User: The target is an outer membrane beta-barrel protein from Alcanivoracaceae: MNKKTLISLLALGLTGPAWATEGHSQMGGFFGLKAGQMMVDAVDDGIGMDFDDSTNIGFYTGYVGESGLGFEIEYTQPTSKAGTGVPSVDYELTTIAAYGTFRSDGNVYLKGKAGLLREEVKVSGPGGSFSDRDSGLSVGAGLGFMLGRSRLEVEFTIIESDVNYLSVGFIF

The starting nanobody, numbered sequentially along its chain: QVQLVESGGGLVQPRGSLRLSCAASGFTVKDYQMSWYRQAPGKEREMVSTIASNDGSTNYSDSVKGRFTISRDNAKNTVYLHMNSLKPEDTAVYYCNAFKLGRNPWGQGTQVTVSS

A model of the two together, with the target as the first chain:
Amino acid sequence: MNKKTLISLLALGLTGPAWATEGHSQMGGFFGLKAGQMMVDAVDDGIGMDFDDSTNIGFYTGYVGESGLGFEIEYTQPTSKAGTGVPSVDYELTTIAAYGTFRSDGNVYLKGKAGLLREEVKVSGPGGSFSDRDSGLSVGAGLGFMLGRSRLEVEFTIIESDVNYLSVGFIF
Amino acid sequence: QVQLVESGGGLVQPRGSLRLSCAASGFTVKDYQMSWYRQAPGKEREMVSTIASNDGSTNYSDSVKGRFTISRDNAKNTVYLHMNSLKPEDTAVYYCNAFKLGRNPWGQGTQVTVSS
Repeated sequence: MNKKTLISLLALGLTGPAWATEGHSQMGGFFGLKAGQMMVDAVDDGIGMDFDDSTNIGFYTGYVGESGLGFEIEYTQPTSKAGTGVPSVDYELTTIAAYGTFRSDGNVYLKGKAGLLREEVKVSGPGGSFSDRDSGLSVGAGLGFMLGRSRLEVEFTIIESDVNYLSVGFIF
Repeated sequence: QVQLVESGGGLVQPRGSLRLSCAASGFTVKDYQMSWYRQAPGKEREMVSTIASNDGSTNYSDSVKGRFTISRDNAKNTVYLHMNSLKPEDTAVYYCNAFKLGRNPWGQGTQVTVSS
């Protein structure tokens, strides 16, 4: 899937009232907010570096087709700086991603997603701050719960090999 | 094993030059944000220079801008700090650092002394 295809899919998810209208299945366009913890899995190699988790909030929007296949875009940003295990050195992790998705049918449903994610890590410390950017594959799975016209989704997302995101999303 | 080993420090006269090397093992330097820090006696460790993982963009503290150059040799898995126009104020232990979420190794340091 190339960038033009991803952009076209995102545009379809944003065009018109479908995200405000939802039948008994999850079919249609949607918009949601999410919050959760970015859990950084530090390598235990005796160096003594422990990364703090980052609380990240954001939104996601997309479309669910009749088969349960769909797509979504997701953006998250941190609520504050998080520690790196080195005094006075903090990080901020921002993500944007585009996923192909699957949601099973039912009032309680399974969710799977896979796609491309771009992250930006800003490191702040004595003498200044620096940002670094990377892109890669991201996958996730979760459970969803229909709440009338709304939905609640609990997801575990592999952001990258050393960073996982446990989140709760609310779709209006 | 992740390891960073600095070398190239020593005693040098003012306005002299040195090249520091940071040899990495256990990981690929191009995948990390590589940095040089320094710590003078009685002072906090401070950033000197950094080179970004993917695009190789560089950044320098104001105190060294125009005098120091960071570079990366991916084939040798080594990062360099080329220090020119050295001043007594540059006297410090210089540390190599690699940063990636989940990994933030440091080297042991190499002493640079600029005699007045």

Model: All structures and effects on binding here are a model's best guesses, not measurements.

User: The first trial is Asn54→Gly in CDR2, where the asparagine hydrogen-bonds to the backbone of target Arg133. True or false: the variant and the starting baseline bind about equally.

Model: True, as predicted. Glycine makes no lasting contact, and binder Asn59 leaves target Phe130, so both interactions seem dispensable.

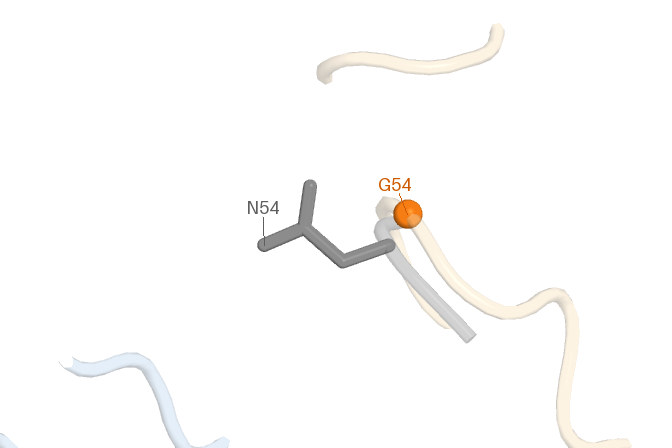
Asn54→Gly, with the old binder overlaid on the new pose and no target residue near enough to draw; close-ups show old side chains gray, new ones orange and target residues blue. These views use one predicted model apiece and draw its polar contacts as dashes; a bond that most other predictions lack is treated as absent in the text.

User: Leu101 in CDR3 nestles among target Val40, Phe51, Tyr91, Leu93, Val121 and Val163. Does Leu101→Tyr favour binding or disfavour it?

Model: The prediction disfavours it. The variant has no reliable placement, perhaps because a large ring with a hydroxyl fits this hydrophobic patch poorly.

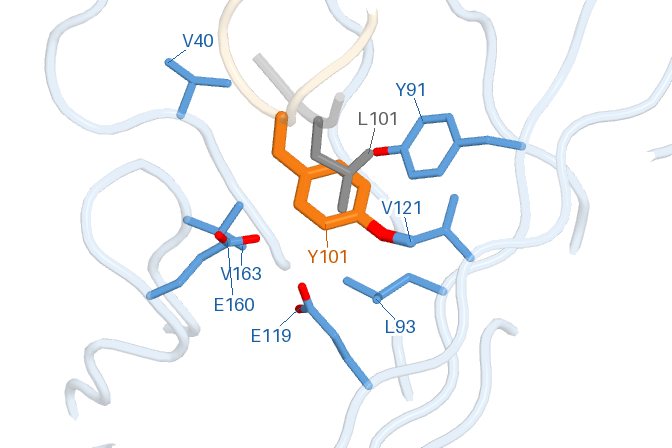
Leu101→Tyr with target Val40, Tyr91, Leu93, Val121 and Val163.

User: Asn59 in CDR2 rests against target Phe130. Would you expect Asn59→Arg to loosen the hold?

Model: No, the predicted hold is about the same. Arginine also lies against Phe130, apparently gaining nothing from its length or charge.

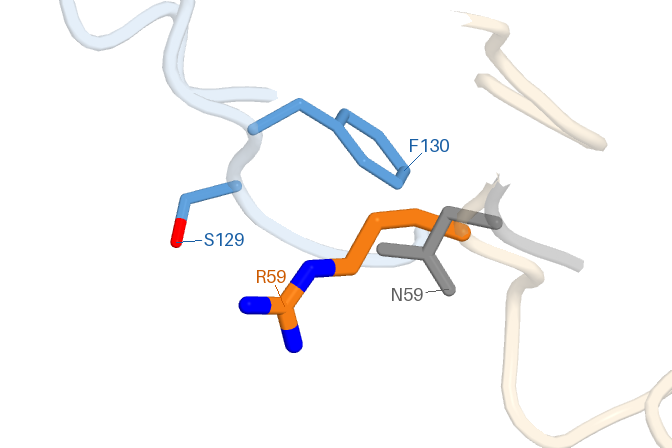
Asn59→Arg with target Ser129 and Phe130.

User: Ser53 in CDR2 hydrogen-bonds to target Asp132 through backbone and side chain. Would Ser53→Tyr tighten or loosen the grip?

Model: Neither, the model suggests. Tyrosine only grazes Asp132 and Asp134, but binder Glu44 gains a hydrogen bond to target Ser88 and contact with Pro126, which may compensate.

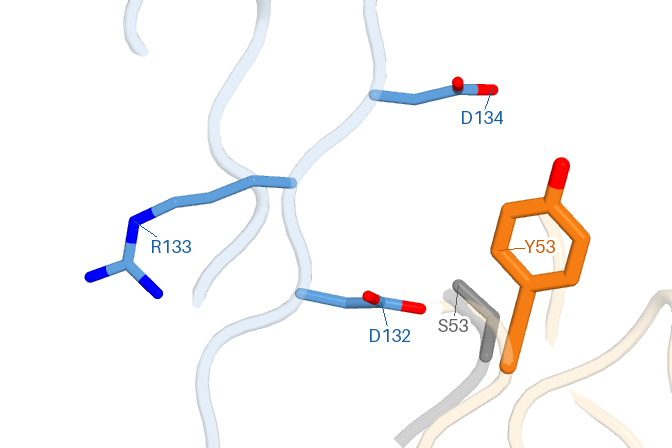
Ser53→Tyr with target Asp132, Arg133 and Asp134.

User: Lys100 in CDR3 just brushes target Phe51. My claim is that Lys100→Tyr binds about as well as the baseline.

Model: False; predicted binding is worse, and the pose becomes uncertain. So faint an original contact doesn't explain the loss.

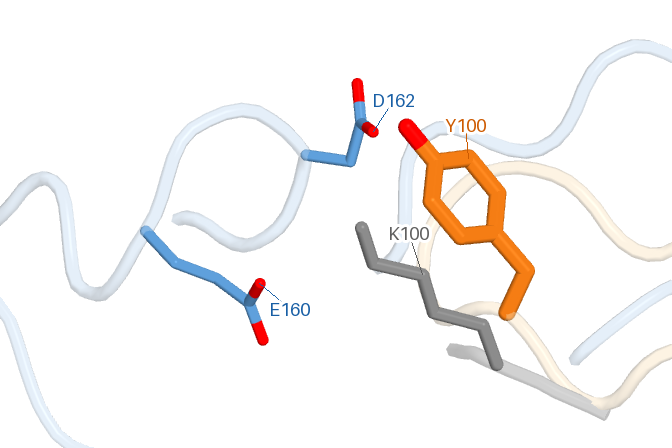
Lys100→Tyr with target Glu160 and Asp162.

User: Gly102 in CDR3 forms a backbone-to-backbone hydrogen bond with target Val43. Is Gly102→Arg favourable or unfavourable?

Model: Unfavourable, by prediction, with no dependable pose. A long, charged side chain may be hard to accommodate where the backbones meet.

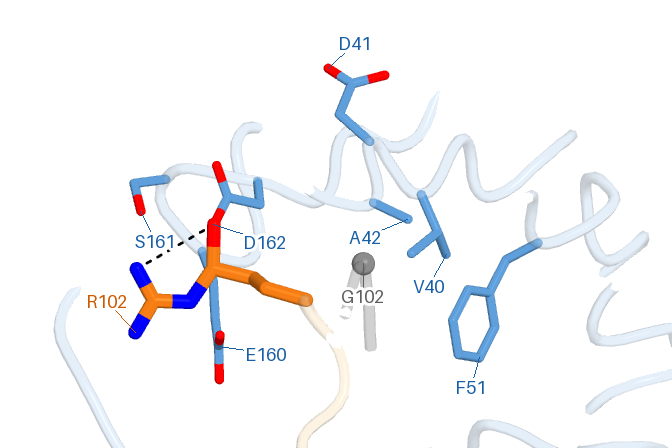
Gly102→Arg with target Val40, Ala42, Phe51, Glu160 and Asp162.

User: Phe99 in CDR3 presses against target Phe51, Val121 and Val123. Should Phe99→Tyr weaken the hold?

Model: Yes, the predicted hold is far weaker, and the model cannot place the binder with confidence. The only addition is a hydroxyl, which is probably crowded or lacks a partner among these nonpolar residues.

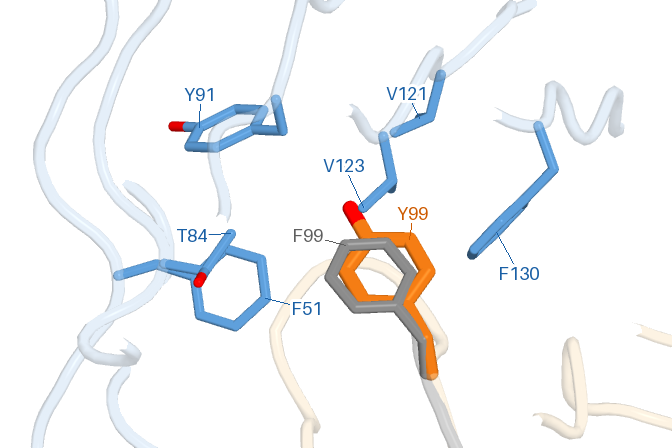
Phe99→Tyr with target Phe51, Tyr91, Val121 and Val123.

User: Back at the glycine bonded to target Val43, would Gly102→Trp tighten or loosen the grip?

Model: Neither, in the prediction, though the pose shifts. Tryptophan takes over the hydrophobic patch around target Val40, Tyr91 and Val163 and hydrogen-bonds to Glu160, while binder Leu101 moves to target Glu119 and Asp132. Binder Met47 and Ser53 lose their hydrogen bonds, so gains and losses may cancel.

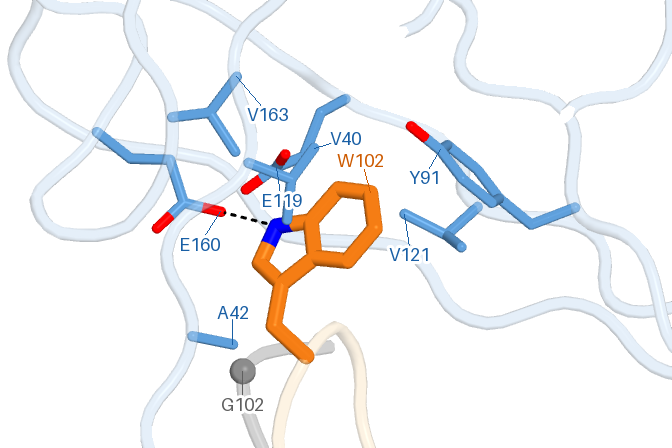
Gly102→Trp, with the old binder overlaid on the new pose, near target Val40, Tyr91, Glu160 and Val163.

User: Arg103 in CDR3 leans on target Val43. True or false: Arg103→Leu leaves binding about equal.

Model: True, as modelled. Leucine keeps that contact, and binder Met47 adds one with target Gly128. A stretch of hydrocarbon seems enough for Val43.

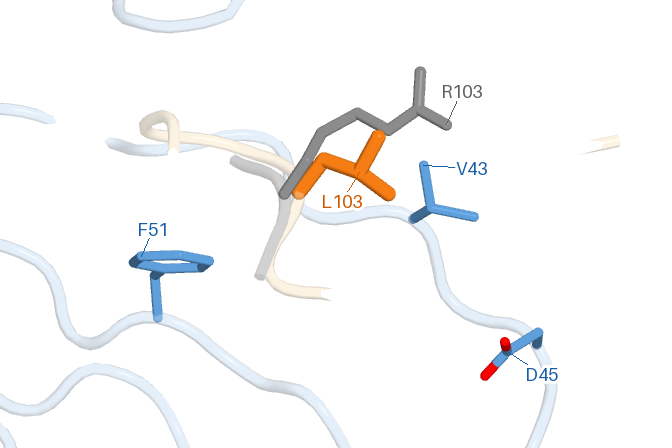
Arg103→Leu with target Val43, Asp45 and Phe51.

User: Does Ser53→Thr, at the serine bonded to target Asp132, help or hinder binding?

Model: Neither, the prediction suggests. Threonine retains a hydroxyl, keeps the hydrogen bonds and sits snugly against Asp132, while binder Asn59 loses target Phe130. The extra methyl seems merely tolerated.

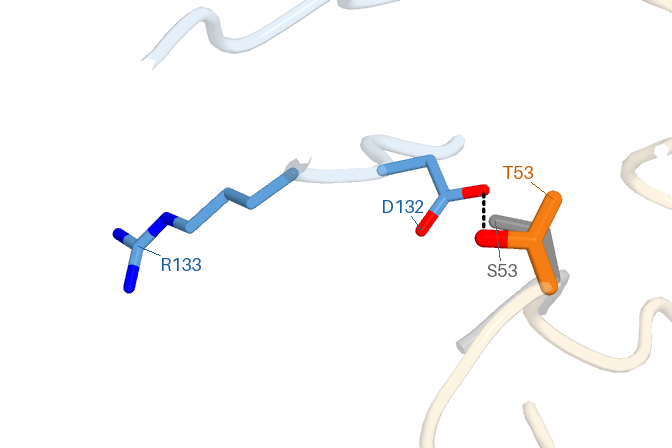
Ser53→Thr with target Asp132 and Arg133.

User: Would you expect Lys100→Met, at the lysine skimming target Phe51, to loosen the hold?

Model: No, the computed hold is essentially unchanged. Methionine skims Phe51 too, and peripheral contacts reshuffle. Given the tyrosine result, a slim, flexible side chain may matter more here than charge.

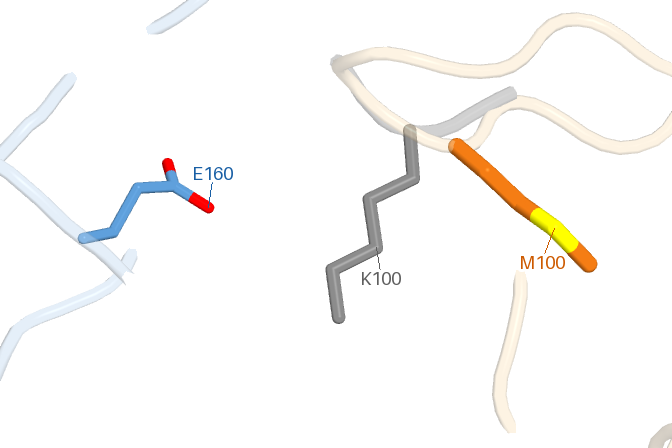
Lys100→Met with target Glu160.

User: Asn104 in CDR3 lies against target Phe51. Would Asn104→Leu tighten or loosen the grip?

Model: Likely neither, by prediction. Leucine reaches target Met49 and Val86 as well as Phe51, a reasonable chemical match that brings no clear gain. The starting design remains the baseline.

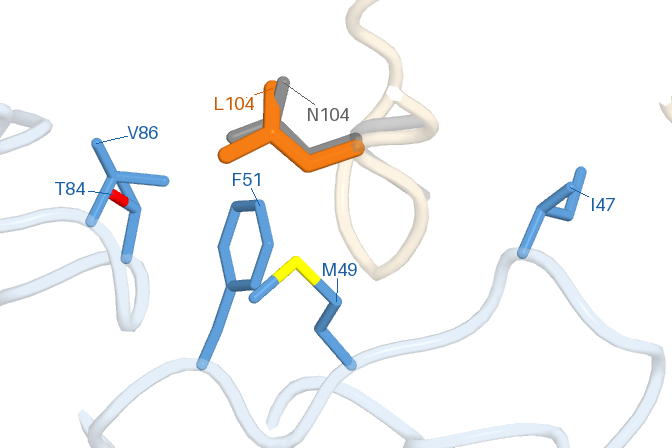
Asn104→Leu with target Met49, Phe51 and Val86.

User: At the same asparagine, I claim Asn104→Phe binds about as well as the baseline.

Model: False; it is predicted to bind better and becomes the baseline. The ring contacts target Met49, Phe51, Thr84, Val86 and Val89, probably covering these largely nonpolar loop residues more fully than leucine can. Binder Gln33, Glu44 and Ser61 also gain contacts, while Ser53 loses its backbone hydrogen bond.

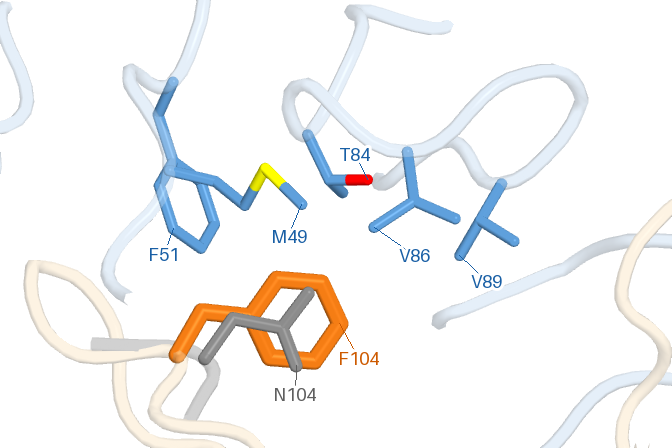
Asn104→Phe with target Met49, Phe51, Thr84, Val86 and Val89.

User: Thr50 in CDR2 sits against target Phe130. Does Thr50→Ser favour binding or disfavour it?

Model: The prediction favours it greatly, and it joins Phe104 in the baseline. Serine still touches Phe130, and binder Ser53 regains its backbone bond to target Asp132. Dropping a methyl may let CDR2 settle against this strand, though the contacts hardly explain so large a gain.

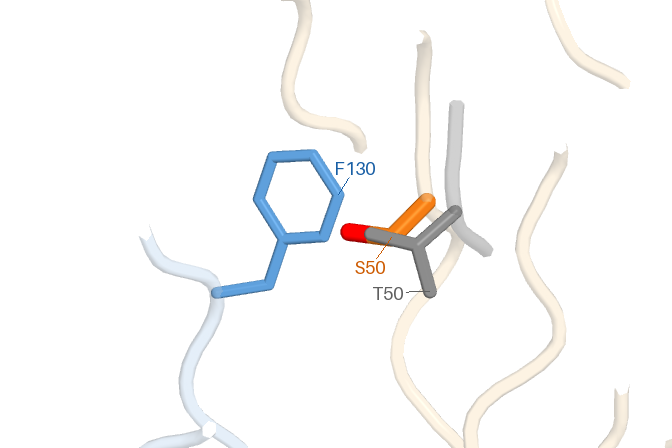
Thr50→Ser with target Phe130.

User: Would you expect Leu101→Asn, in the patch around target Val40, Val121 and Val163, to loosen the hold?

Model: Yes, the predicted hold is far looser, with no trustworthy pose. Asparagine is close to leucine in size, so burying its polar amide is the likely cost.

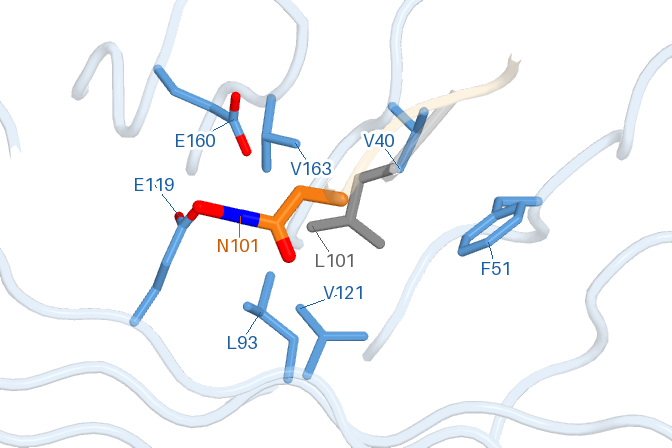
Leu101→Asn with target Val40, Phe51, Leu93, Val121 and Val163.

User: And would Leu101→Pro, in that same patch, tighten or loosen the grip?

Model: Tighten it, the model predicts, so Pro101 enters the baseline. Proline touches less of the target: Val121, Glu160 and Val163. Unlike tyrosine or asparagine it has no polar side-chain group, and its ring may hold CDR3 in a suitable shape.

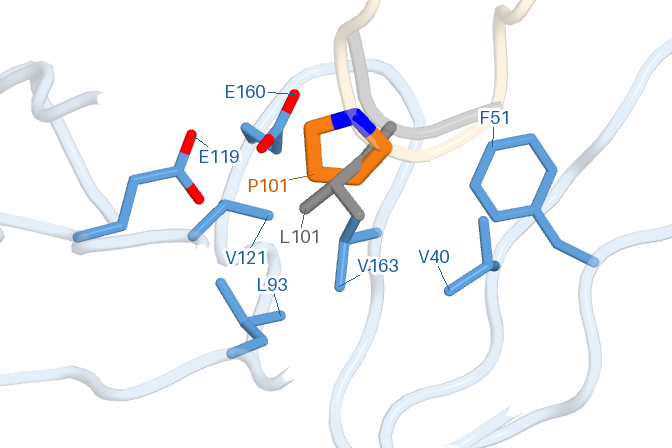
Leu101→Pro with target Val121, Glu160 and Val163.

User: Ala52 in CDR2 makes only glancing contact with target Asp132. True or false: Ala52→Ser binds about as well as the baseline.

Model: True, by prediction. Serine stays just as marginal, its hydroxyl forming no bond with Asp132, so alanine is kept.

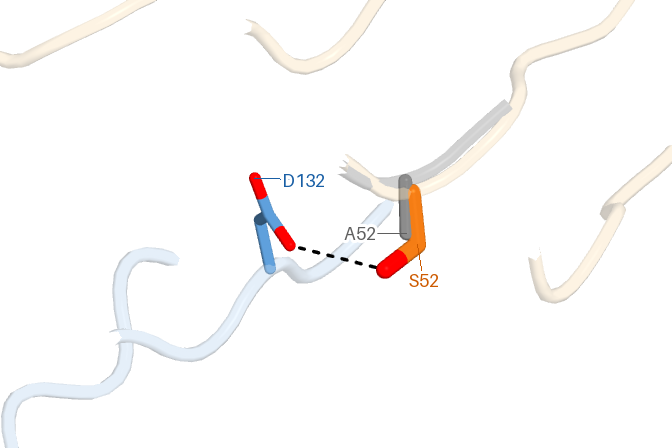
Ala52→Ser with target Asp132.

User: Which design comes out best?

Model: The one carrying Thr50→Ser/Leu101→Pro/Asn104→Phe, predicted to bind far better than the start and with a confidently modelled interface: QVQLVESGGGLVQPRGSLRLSCAASGFTVKDYQMSWYRQAPGKEREMVSSIASNDGSTNYSDSVKGRFTISRDNAKNTVYLHMNSLKPEDTAVYYCNAFKPGRFPWGQGTQVTVSS

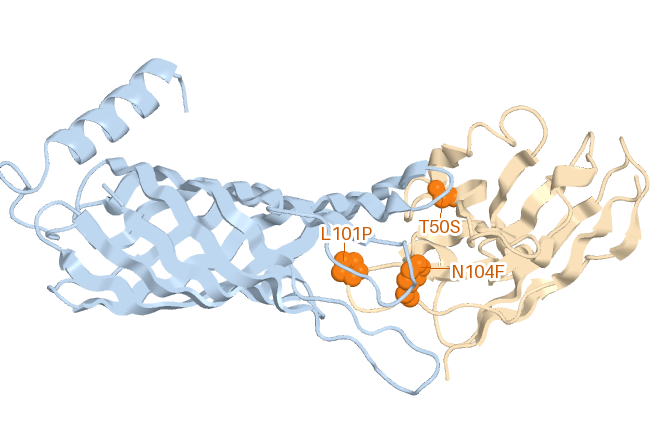
The final complex, with the target pale blue, the binder pale orange and the substituted side chains as orange spheres.

User: What does this target want from a binder?

Model: The predictions favour a nonpolar CDR3 face: Phe99 against target Phe51, Val121 and Val123, compact Pro101 by Val121 and Val163, and aromatic Phe104 across Phe51, Val86 and Val89. In CDR2 they favour small Ser50 against target Phe130.

Binder Met47, never varied, lies along the target hairpin from Val123 to Phe130 and bonds to Pro126 through its backbone. Binder Gln33 and Ser53 hydrogen-bond to target Asp132, Glu44 to Ser88, and Arg103 forms a salt bridge with Asp162. Binder positions 52, 53, 54, 59 and 103 nonetheless tolerate the substitutions tried.

The predictions argue against tyrosine at binder positions 99, 100 and 101, asparagine at 101 and arginine at 102. Above all, they favour keeping polar side chains out of positions 99 and 101, where CDR3 meets the hydrophobic strands.